# Interface changes in a minibinder against Ycf34

The site on the bacterial iron-sulfur protein Ycf34 poses a mixed chemical problem. Nonpolar side chains from a helix and neighboring strands need covering, exposed backbone groups need hydrogen-bond partners, and acidic and basic residues line the margins. The binder is a 94-residue minibinder. All structures here are predicted, and every effect on binding is computed from them rather than measured.

Target sequence: MCICVDCRWVDRCQAYHAVERQHGVDHLSDVPDFEPRSPRIHVSVMDLPGGGAGIEWDVRACSSFTPDPGRWGRLRPGQAVPD

Starting binder sequence: HSRERHRRKIEAMMELLRKRIEGGEGAEDFKALLDILEKIKAAFDADDDRRLEKILLENMDEISKIADRIPASDYDVLREFLAVLADIFGLEIH

Structure prediction before any mutation:
Amino acid sequence: MCICVDCRWVDRCQAYHAVERQHGVDHLSDVPDFEPRSPRIHVSVMDLPGGGAGIEWDVRACSSFTPDPGRWGRLRPGQAVPD
Amino acid sequence: HSRERHRRKIEAMMELLRKRIEGGEGAEDFKALLDILEKIKAAFDADDDRRLEKILLENMDEISKIADRIPASDYDVLREFLAVLADIFGLEIH
């Protein structure tokens, strides 16, 4: 689970922008200009049915995390928040 | 101590990749992983934590694409590569 969906920086954050590609959602911004400090990345590795390995990247903690609960959902009303 | 252990792991992984590149099969993907490790080692040796973080963020997508297409016979290489990253960056692997 990625904490960035409840962070005020979510639509500007370079770390979240990198993780967005792995979660199959449209980028909130094409030009993220916020460089977070010490994002704590978590990686999940799983075998794929056709061979190869699936990798999923999440931000689990971050020194720049600034609480803004529900921010992602407010930027994308009606869409499911990525998990 | 743990920093010297991490350096040795980076160097060992780089050597493993060089041997796989010499083997020829899948060499382009192993060259890409080696290039990432070379950047990581340079930033690690310079004690440049911000550069280390940027290298990871910049290369997540490439690592994922390589993983998606890597044949089962090379999973040990991929898992070892990710284990080295986990040690350096404090990642959790499942």

In the starting model, the binder's third helix lies across target Ala15, Ala18, Ile41, Ile55 and Trp57. Its fourth helix reaches target Val45 and Gly52, and its C-terminal strand runs beside target residues 41 to 43. Each round alters the baseline, the best design so far, which is initially the starting binder.

## 1. Positions 50 and 61

With tyrosine in place of Arg50 and histidine in place of Asp61, the binder ranks about level with the baseline. Tyr50 trades a salt bridge with target Glu35 for a hydrogen bond and packing, and removes a positive charge from beside target Arg37. His61 rests against target Arg21 but gives up the aspartate's salt bridge to it and the hydrogen bond to target Gln22. Gains and losses may cancel, and neither change is kept.

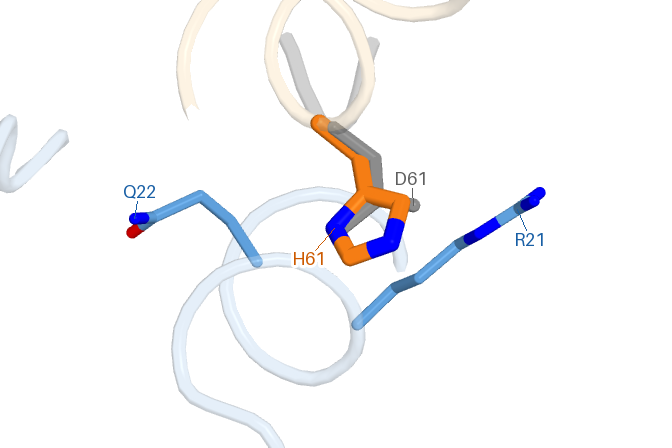
Histidine in place of binder Asp61 near target Arg21 and Gln22, with the old side chain gray, the new one orange and target residues blue. Each close-up shows one of several predicted models, with close polar atoms joined by dashes; the text goes by what most predictions agree on, which may be fewer bonds.

## 2. Position 68

Glutamate in place of Asp68 is predicted to bind more tightly. The backbone hydrogen bond to target Ala53 persists, and the longer side chain now reaches target Leu48. Its extra methylene probably supplies nonpolar contact while leaving the charge exposed. Elsewhere, binder Ile70 loses its backbone bond to target Gly52, while binder His94 gains one to target Val45. Glu68 enters the baseline.

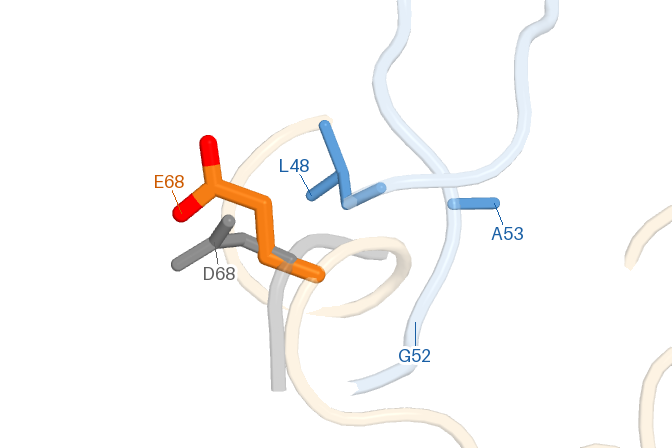
Glutamate in place of binder Asp68, with target Leu48, Gly52 and Ala53.

## 3. Positions 63, 93 and 94

Valine in place of Ile63, tryptophan in place of Ile93 and asparagine in place of His94 leave predicted affinity essentially unchanged. The smaller Val63 still touches target Trp57, and Trp93 lies against target Val45, which the isoleucine only grazes. Asn94 contacts target His42 and Ser44 but lacks the histidine's hydrogen bonds to His42 and the Val45 backbone. The baseline stands.

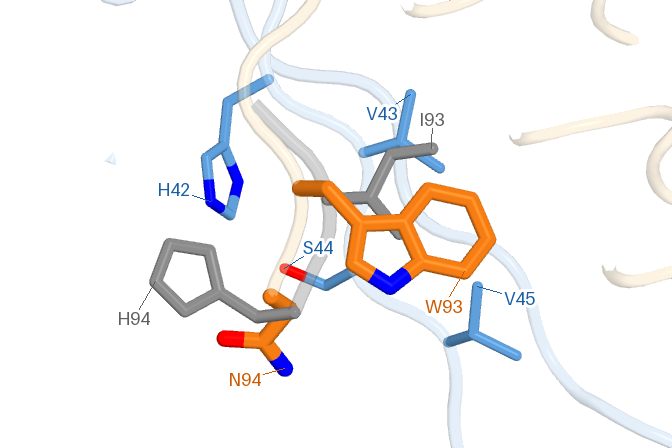
Asparagine in place of binder His94 and tryptophan in place of Ile93, with target His42, Val43, Ser44 and Val45.

## 4. Positions 67 and 68

A binder with glycine in place of Ala67 and lysine in place of Glu68 comes out even in the prediction. Gly67 loses side-chain contact with target Ala53 and Ile55, although binder Ser64 and Leu78 gain contacts with Ile55. Lys68 meets target Leu48 as the glutamate does, which suggests that reach matters more here than charge. Both positions still bond to the Ala53 backbone. The pair is not adopted.

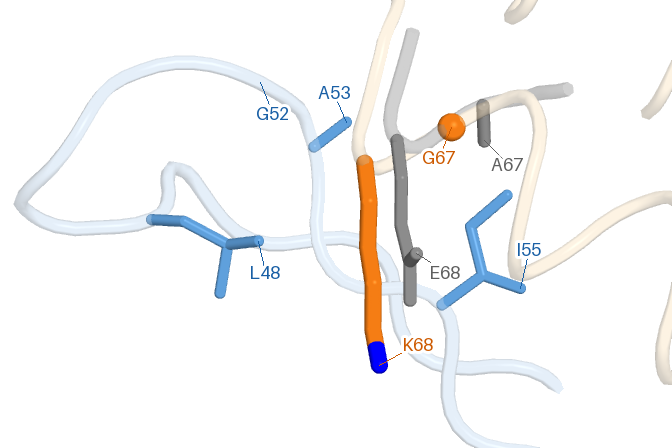
Lysine in place of binder Glu68 and glycine in place of Ala67, with target Leu48, Gly52, Ala53 and Ile55.

## 5. Position 92

Serine in place of Glu92 makes no appreciable difference to predicted affinity. Either residue touches target His42 and pairs with the backbone of target Ile41 and Val43. The position appears to work mainly through its main chain, and Glu92 stays.

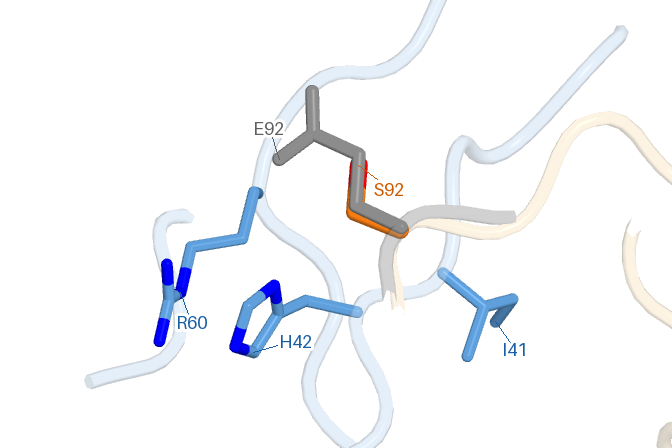
Serine in place of binder Glu92, with target Ile41, His42 and Arg60.

## 6. Positions 79 and 94

Valine in place of Arg79, together with asparagine in place of His94, ranks alongside the baseline. Arg79 only brushes target Val45, so little is lost when valine makes no stable contact. Asn94 packs less against target His42 but reproduces the histidine's hydrogen bonds to it and to the backbone of target Val43 and Val45. Neither change is carried forward.

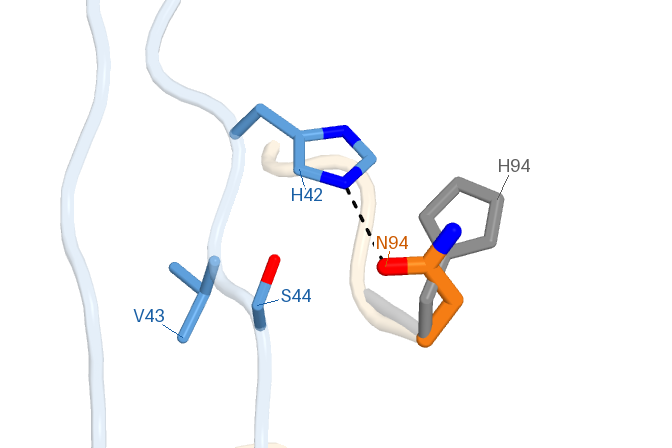
Asparagine in place of binder His94, with target His42, Val43 and Ser44.

## 7. Positions 53 and 94

With arginine in place of Glu53 and asparagine in place of His94, predicted affinity increases. Binder Glu53 hardly reaches the target, whereas the longer arginine, a good hydrogen-bond donor, bonds to the backbone of target Arg37 and lies against target Pro39. Binder Arg50 also no longer sits near the like charge of Arg37. Asn94 keeps its backbone bond to target Val43 but loses hydrogen bonds to target His42 and Val45. The new contacts point toward Arg53, though it is not tested alone. Both changes join the baseline.

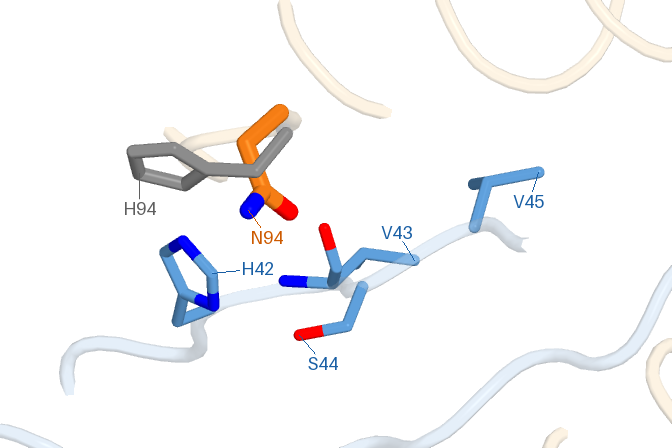
Asparagine in place of binder His94, with target His42, Val43, Ser44 and Val45.

## 8. Positions 50 and 82

The design with asparagine in place of both Arg50 and Leu82 ranks far lower. The prediction finds no reliable placement for this binder, so its contacts cannot be read. In the baseline, Arg50 forms a salt bridge with target Glu35 and Leu82 covers target Ile55. A short, neutral, polar amide seems ill suited to either role, but the two effects cannot be separated. Both changes are dropped.

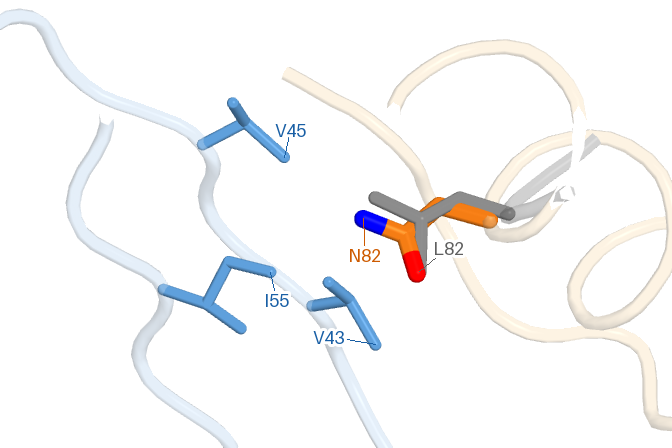
Asparagine in place of binder Leu82, with target Val43, Val45 and Ile55.

## 9. Positions 61 and 91

Threonine in place of Asp61 and histidine in place of Leu91 give a design predicted to bind more weakly. Thr61 keeps contact with target Arg21 but not Gln22. Leu91 covers target Ile41 and Val43, while the more polar histidine leaves them and only skims target Arg40. Uncovering this nonpolar patch is a plausible cause, though Thr61 may contribute. The baseline is retained.

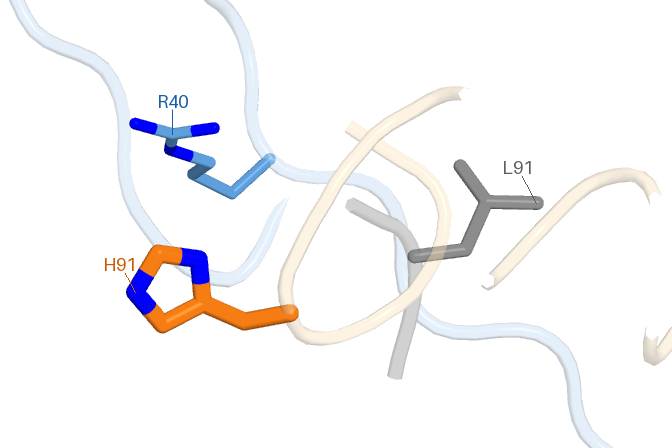
Histidine in place of binder Leu91 near target Arg40, with the old binder laid onto the new pose.

## 10. Positions 67 and 75

With valine in place of Ala67 and lysine in place of Tyr75, predicted affinity holds steady. Lys75 forms a salt bridge with target Asp47 and moves its hydrogen bond from the backbone of target Gly52 to that of Gly51. Val67 still touches target Ala53 and Ile55, but binder positions 67 and 68 both lose their backbone bonds to Ala53. That loss may offset the salt bridge, and the pair is set aside.

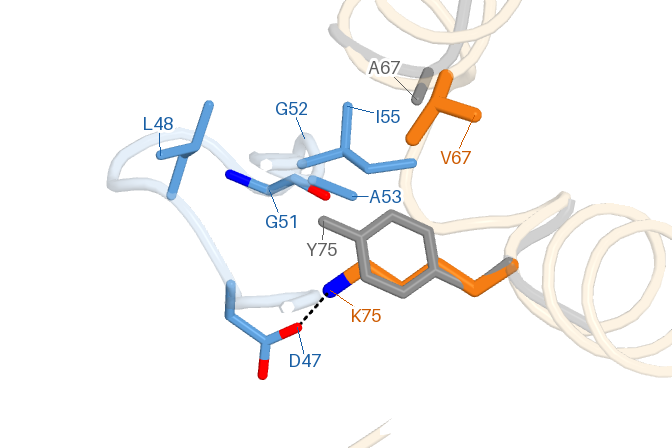
Lysine in place of binder Tyr75 and valine in place of Ala67, with target Asp47, Leu48, Gly51, Gly52, Ala53 and Ile55.

## 11. Positions 50, 79 and 92

Leucine in place of Arg50, lysine in place of Arg79 and glutamine in place of Glu92 come out behind in the prediction. Gln92 preserves the strand pairing, and Lys79 loses only a marginal contact with target Val45. Leu50 forfeits the salt bridge with target Glu35 and, unlike the tyrosine of round 1, cannot offer a hydrogen bond instead. This is the likeliest cost, although it is not isolated. None of the changes is kept.

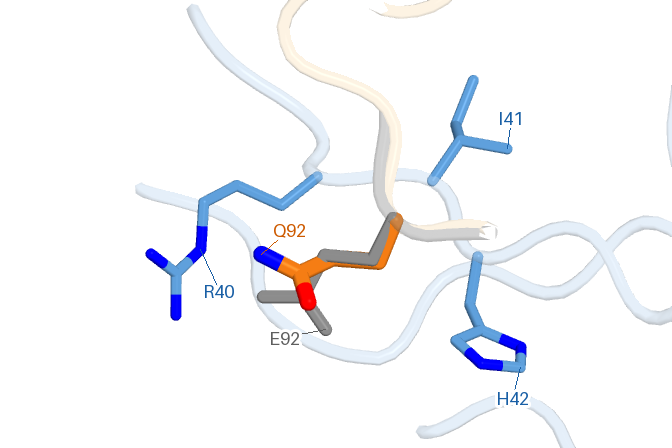
Glutamine in place of binder Glu92, with target Arg40, Ile41 and His42.

## 12. Positions 6, 67 and 92

With lysine in place of His6, glycine in place of Ala67 and serine in place of Glu92, the binder ranks higher. Position 6 has no stable target contact before or after. Ser92 keeps the strand pairing and now hydrogen-bonds to target His42. Gly67 gives up side-chain packing, but may let the helix settle closer: binder Ser64 gains packing and a hydrogen bond at target Ile55, and binder Tyr75 bonds to the backbone of target Ala53. Gly67 and Ser92 bring no gain in rounds 4 and 5, so the benefit may depend on context and cannot be assigned to one change. All three enter the baseline.

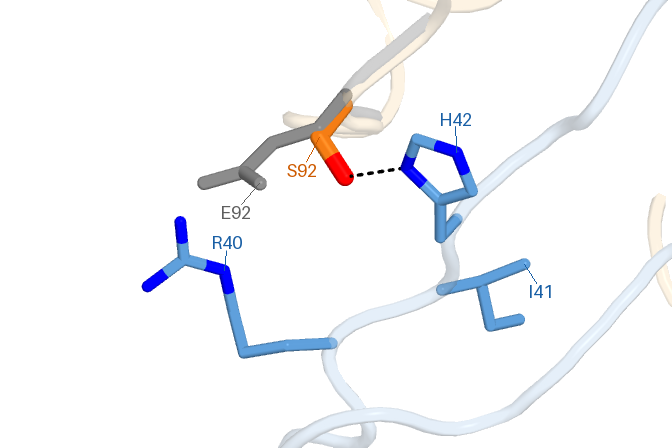
Serine in place of binder Glu92, with target Arg40, Ile41 and His42.

## 13. Positions 61, 75 and 92

Predicted affinity decreases with alanine in place of Asp61, isoleucine in place of Tyr75 and glutamate in place of Ser92. Ala61 still meets target Arg21 and Gln22. Ile75 lacks the tyrosine's hydrogen bonds and packing at target Gly52 and Ala53, and Glu92 loses the serine's hydrogen bonds to target His42. Packing on target Ile55 and Val43 also thins. These losses may add up, and the baseline is unchanged.

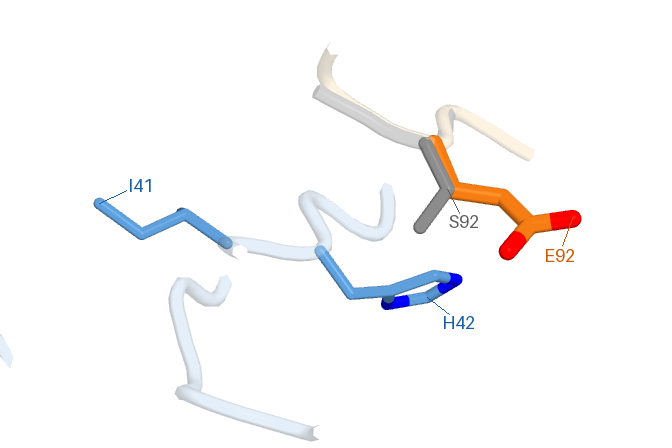
Glutamate in place of binder Ser92, with target Ile41 and His42.

## 14. Position 49

Glutamate in place of Asp49 ranks about the same as the baseline. Neither residue makes lasting contact with the target, so the extra methylene presumably finds nothing to cover, in contrast to position 68. Asp49 remains.

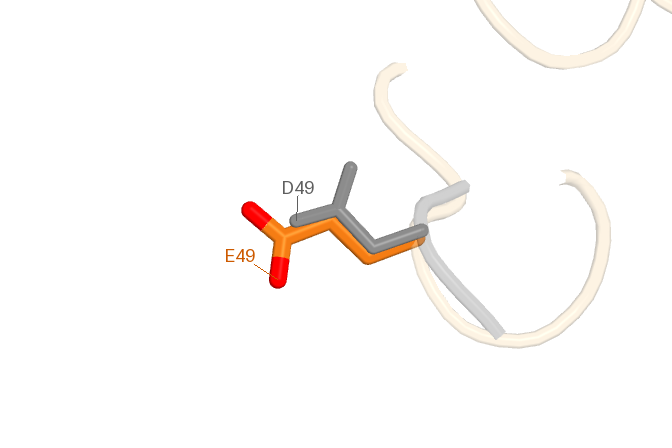
Glutamate in place of binder Asp49, with no target residue close enough to be drawn.

## 15. Positions 68, 75 and 78

Glutamine in place of Glu68, aspartate in place of Tyr75 and valine in place of Leu78 leave the ranking much as it is. Gln68 retains the contacts with target Leu48 and Ala53. Asp75 abandons the tyrosine's contacts and puts a negative charge near target Asp47, while Val78 scarcely reaches target Ile55. Binder Arg79 may compensate through a new salt bridge with Asp47, as may binder Leu82 by packing against target Val45. The changes are not adopted.

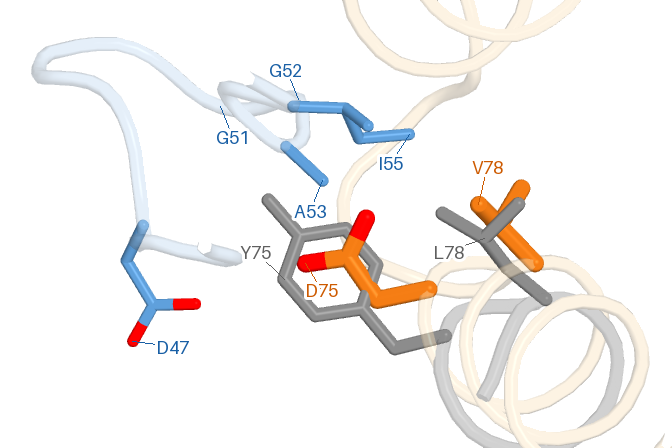
Aspartate in place of binder Tyr75 and valine in place of Leu78, with target Asp47, Gly51, Gly52, Ala53 and Ile55.

## 16. Position 94

Arginine in place of Asn94 is predicted to bind much more weakly. It gains hydrogen bonds to target Ser44 and the Val45 backbone, but leaves target His42 and brings its positive charge close to target Arg60. Neighboring binder Ile93 also comes away from target Val43 and Val45. Repulsion and disturbed packing probably outweigh the new bonds, and Asn94 stays.

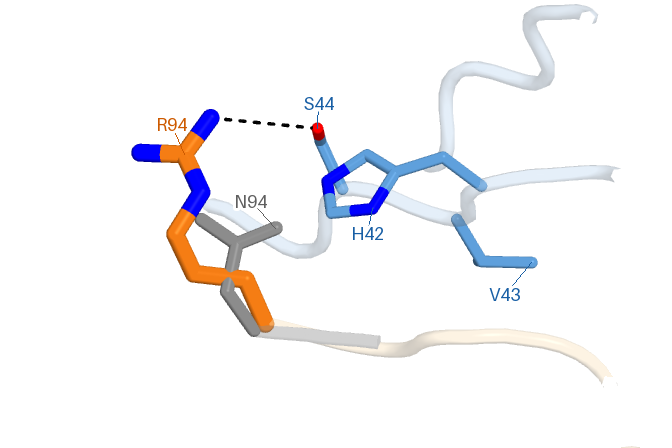
Arginine in place of binder Asn94, with target His42, Val43 and Ser44.

## 17. Positions 54, 61 and 92

Glutamine in place of Lys54, tryptophan in place of Asp61 and proline in place of Ser92 come out far behind in the prediction. Gln54 loses the salt bridge with target Glu35, and Trp61 touches target Arg21 but no longer Gln22. Proline has no backbone NH to donate, and position 92 loses its pairing with target Ile41 along with its hydrogen bonds to target His42. Any of these could contribute, and all three changes are discarded.

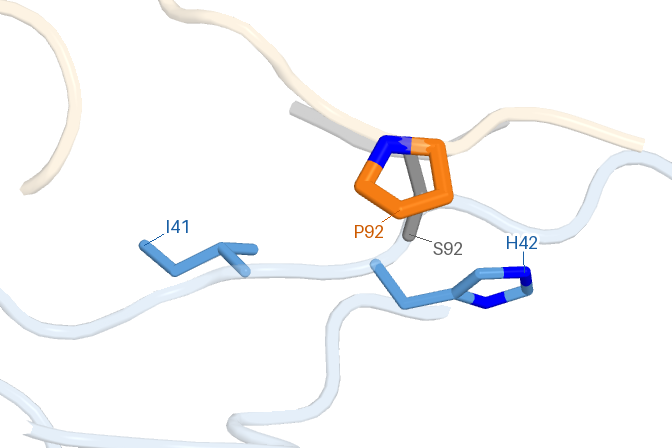
Proline in place of binder Ser92, with target Ile41 and His42.

## The final design and what the site favors

The best design is the baseline from round 12, which carries Lys6, Arg53, Gly67, Glu68, Ser92 and Asn94. It ranks far higher than the starting binder, and its interface is predicted with confidence.

Final binder sequence: HSRERKRRKIEAMMELLRKRIEGGEGAEDFKALLDILEKIKAAFDADDDRRLRKILLENMDEISKIGERIPASDYDVLREFLAVLADIFGLSIN

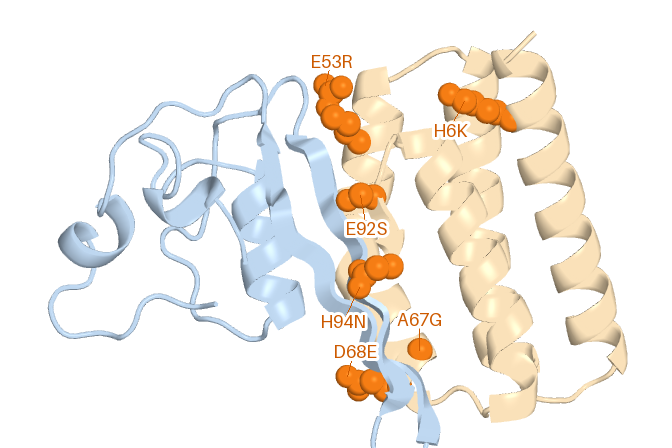
The whole final complex, with the target pale blue, the binder pale orange and the side chains that differ from the start as orange spheres.

The predictions favor a nonpolar center. Binder Leu56, Leu57, Met60 and Ile63 cover target Ala15, Ala18, Ile41 and Trp57, while binder Leu78, Leu82, Leu91 and Ile93 cover the target's strands. Binder Ser64 supplies hydrogen bonds to target Gln22, Ile55 and Trp57. Designs with polar residues at 82 or 91 rank lower, although each carries another change.

At the margins, the favored binder has positive or hydrogen-bonding side chains at 50 and 54, facing target Glu35, and arginine at 53, reaching the target backbone. Position 68 suits a side chain long enough to meet target Leu48, with charge apparently secondary. Glycine or alanine at 67 preserves backbone bonding to target Ala53, and position 75 accepts several polar residues.

Along the binder's terminal strand, the predictions favor intact backbone pairing with target Ile41 and Val43, and neutral polar side chains at 92 and 94 beside target His42. They argue against proline at 92 and, most directly, against arginine at 94, where its charge approaches target Arg60.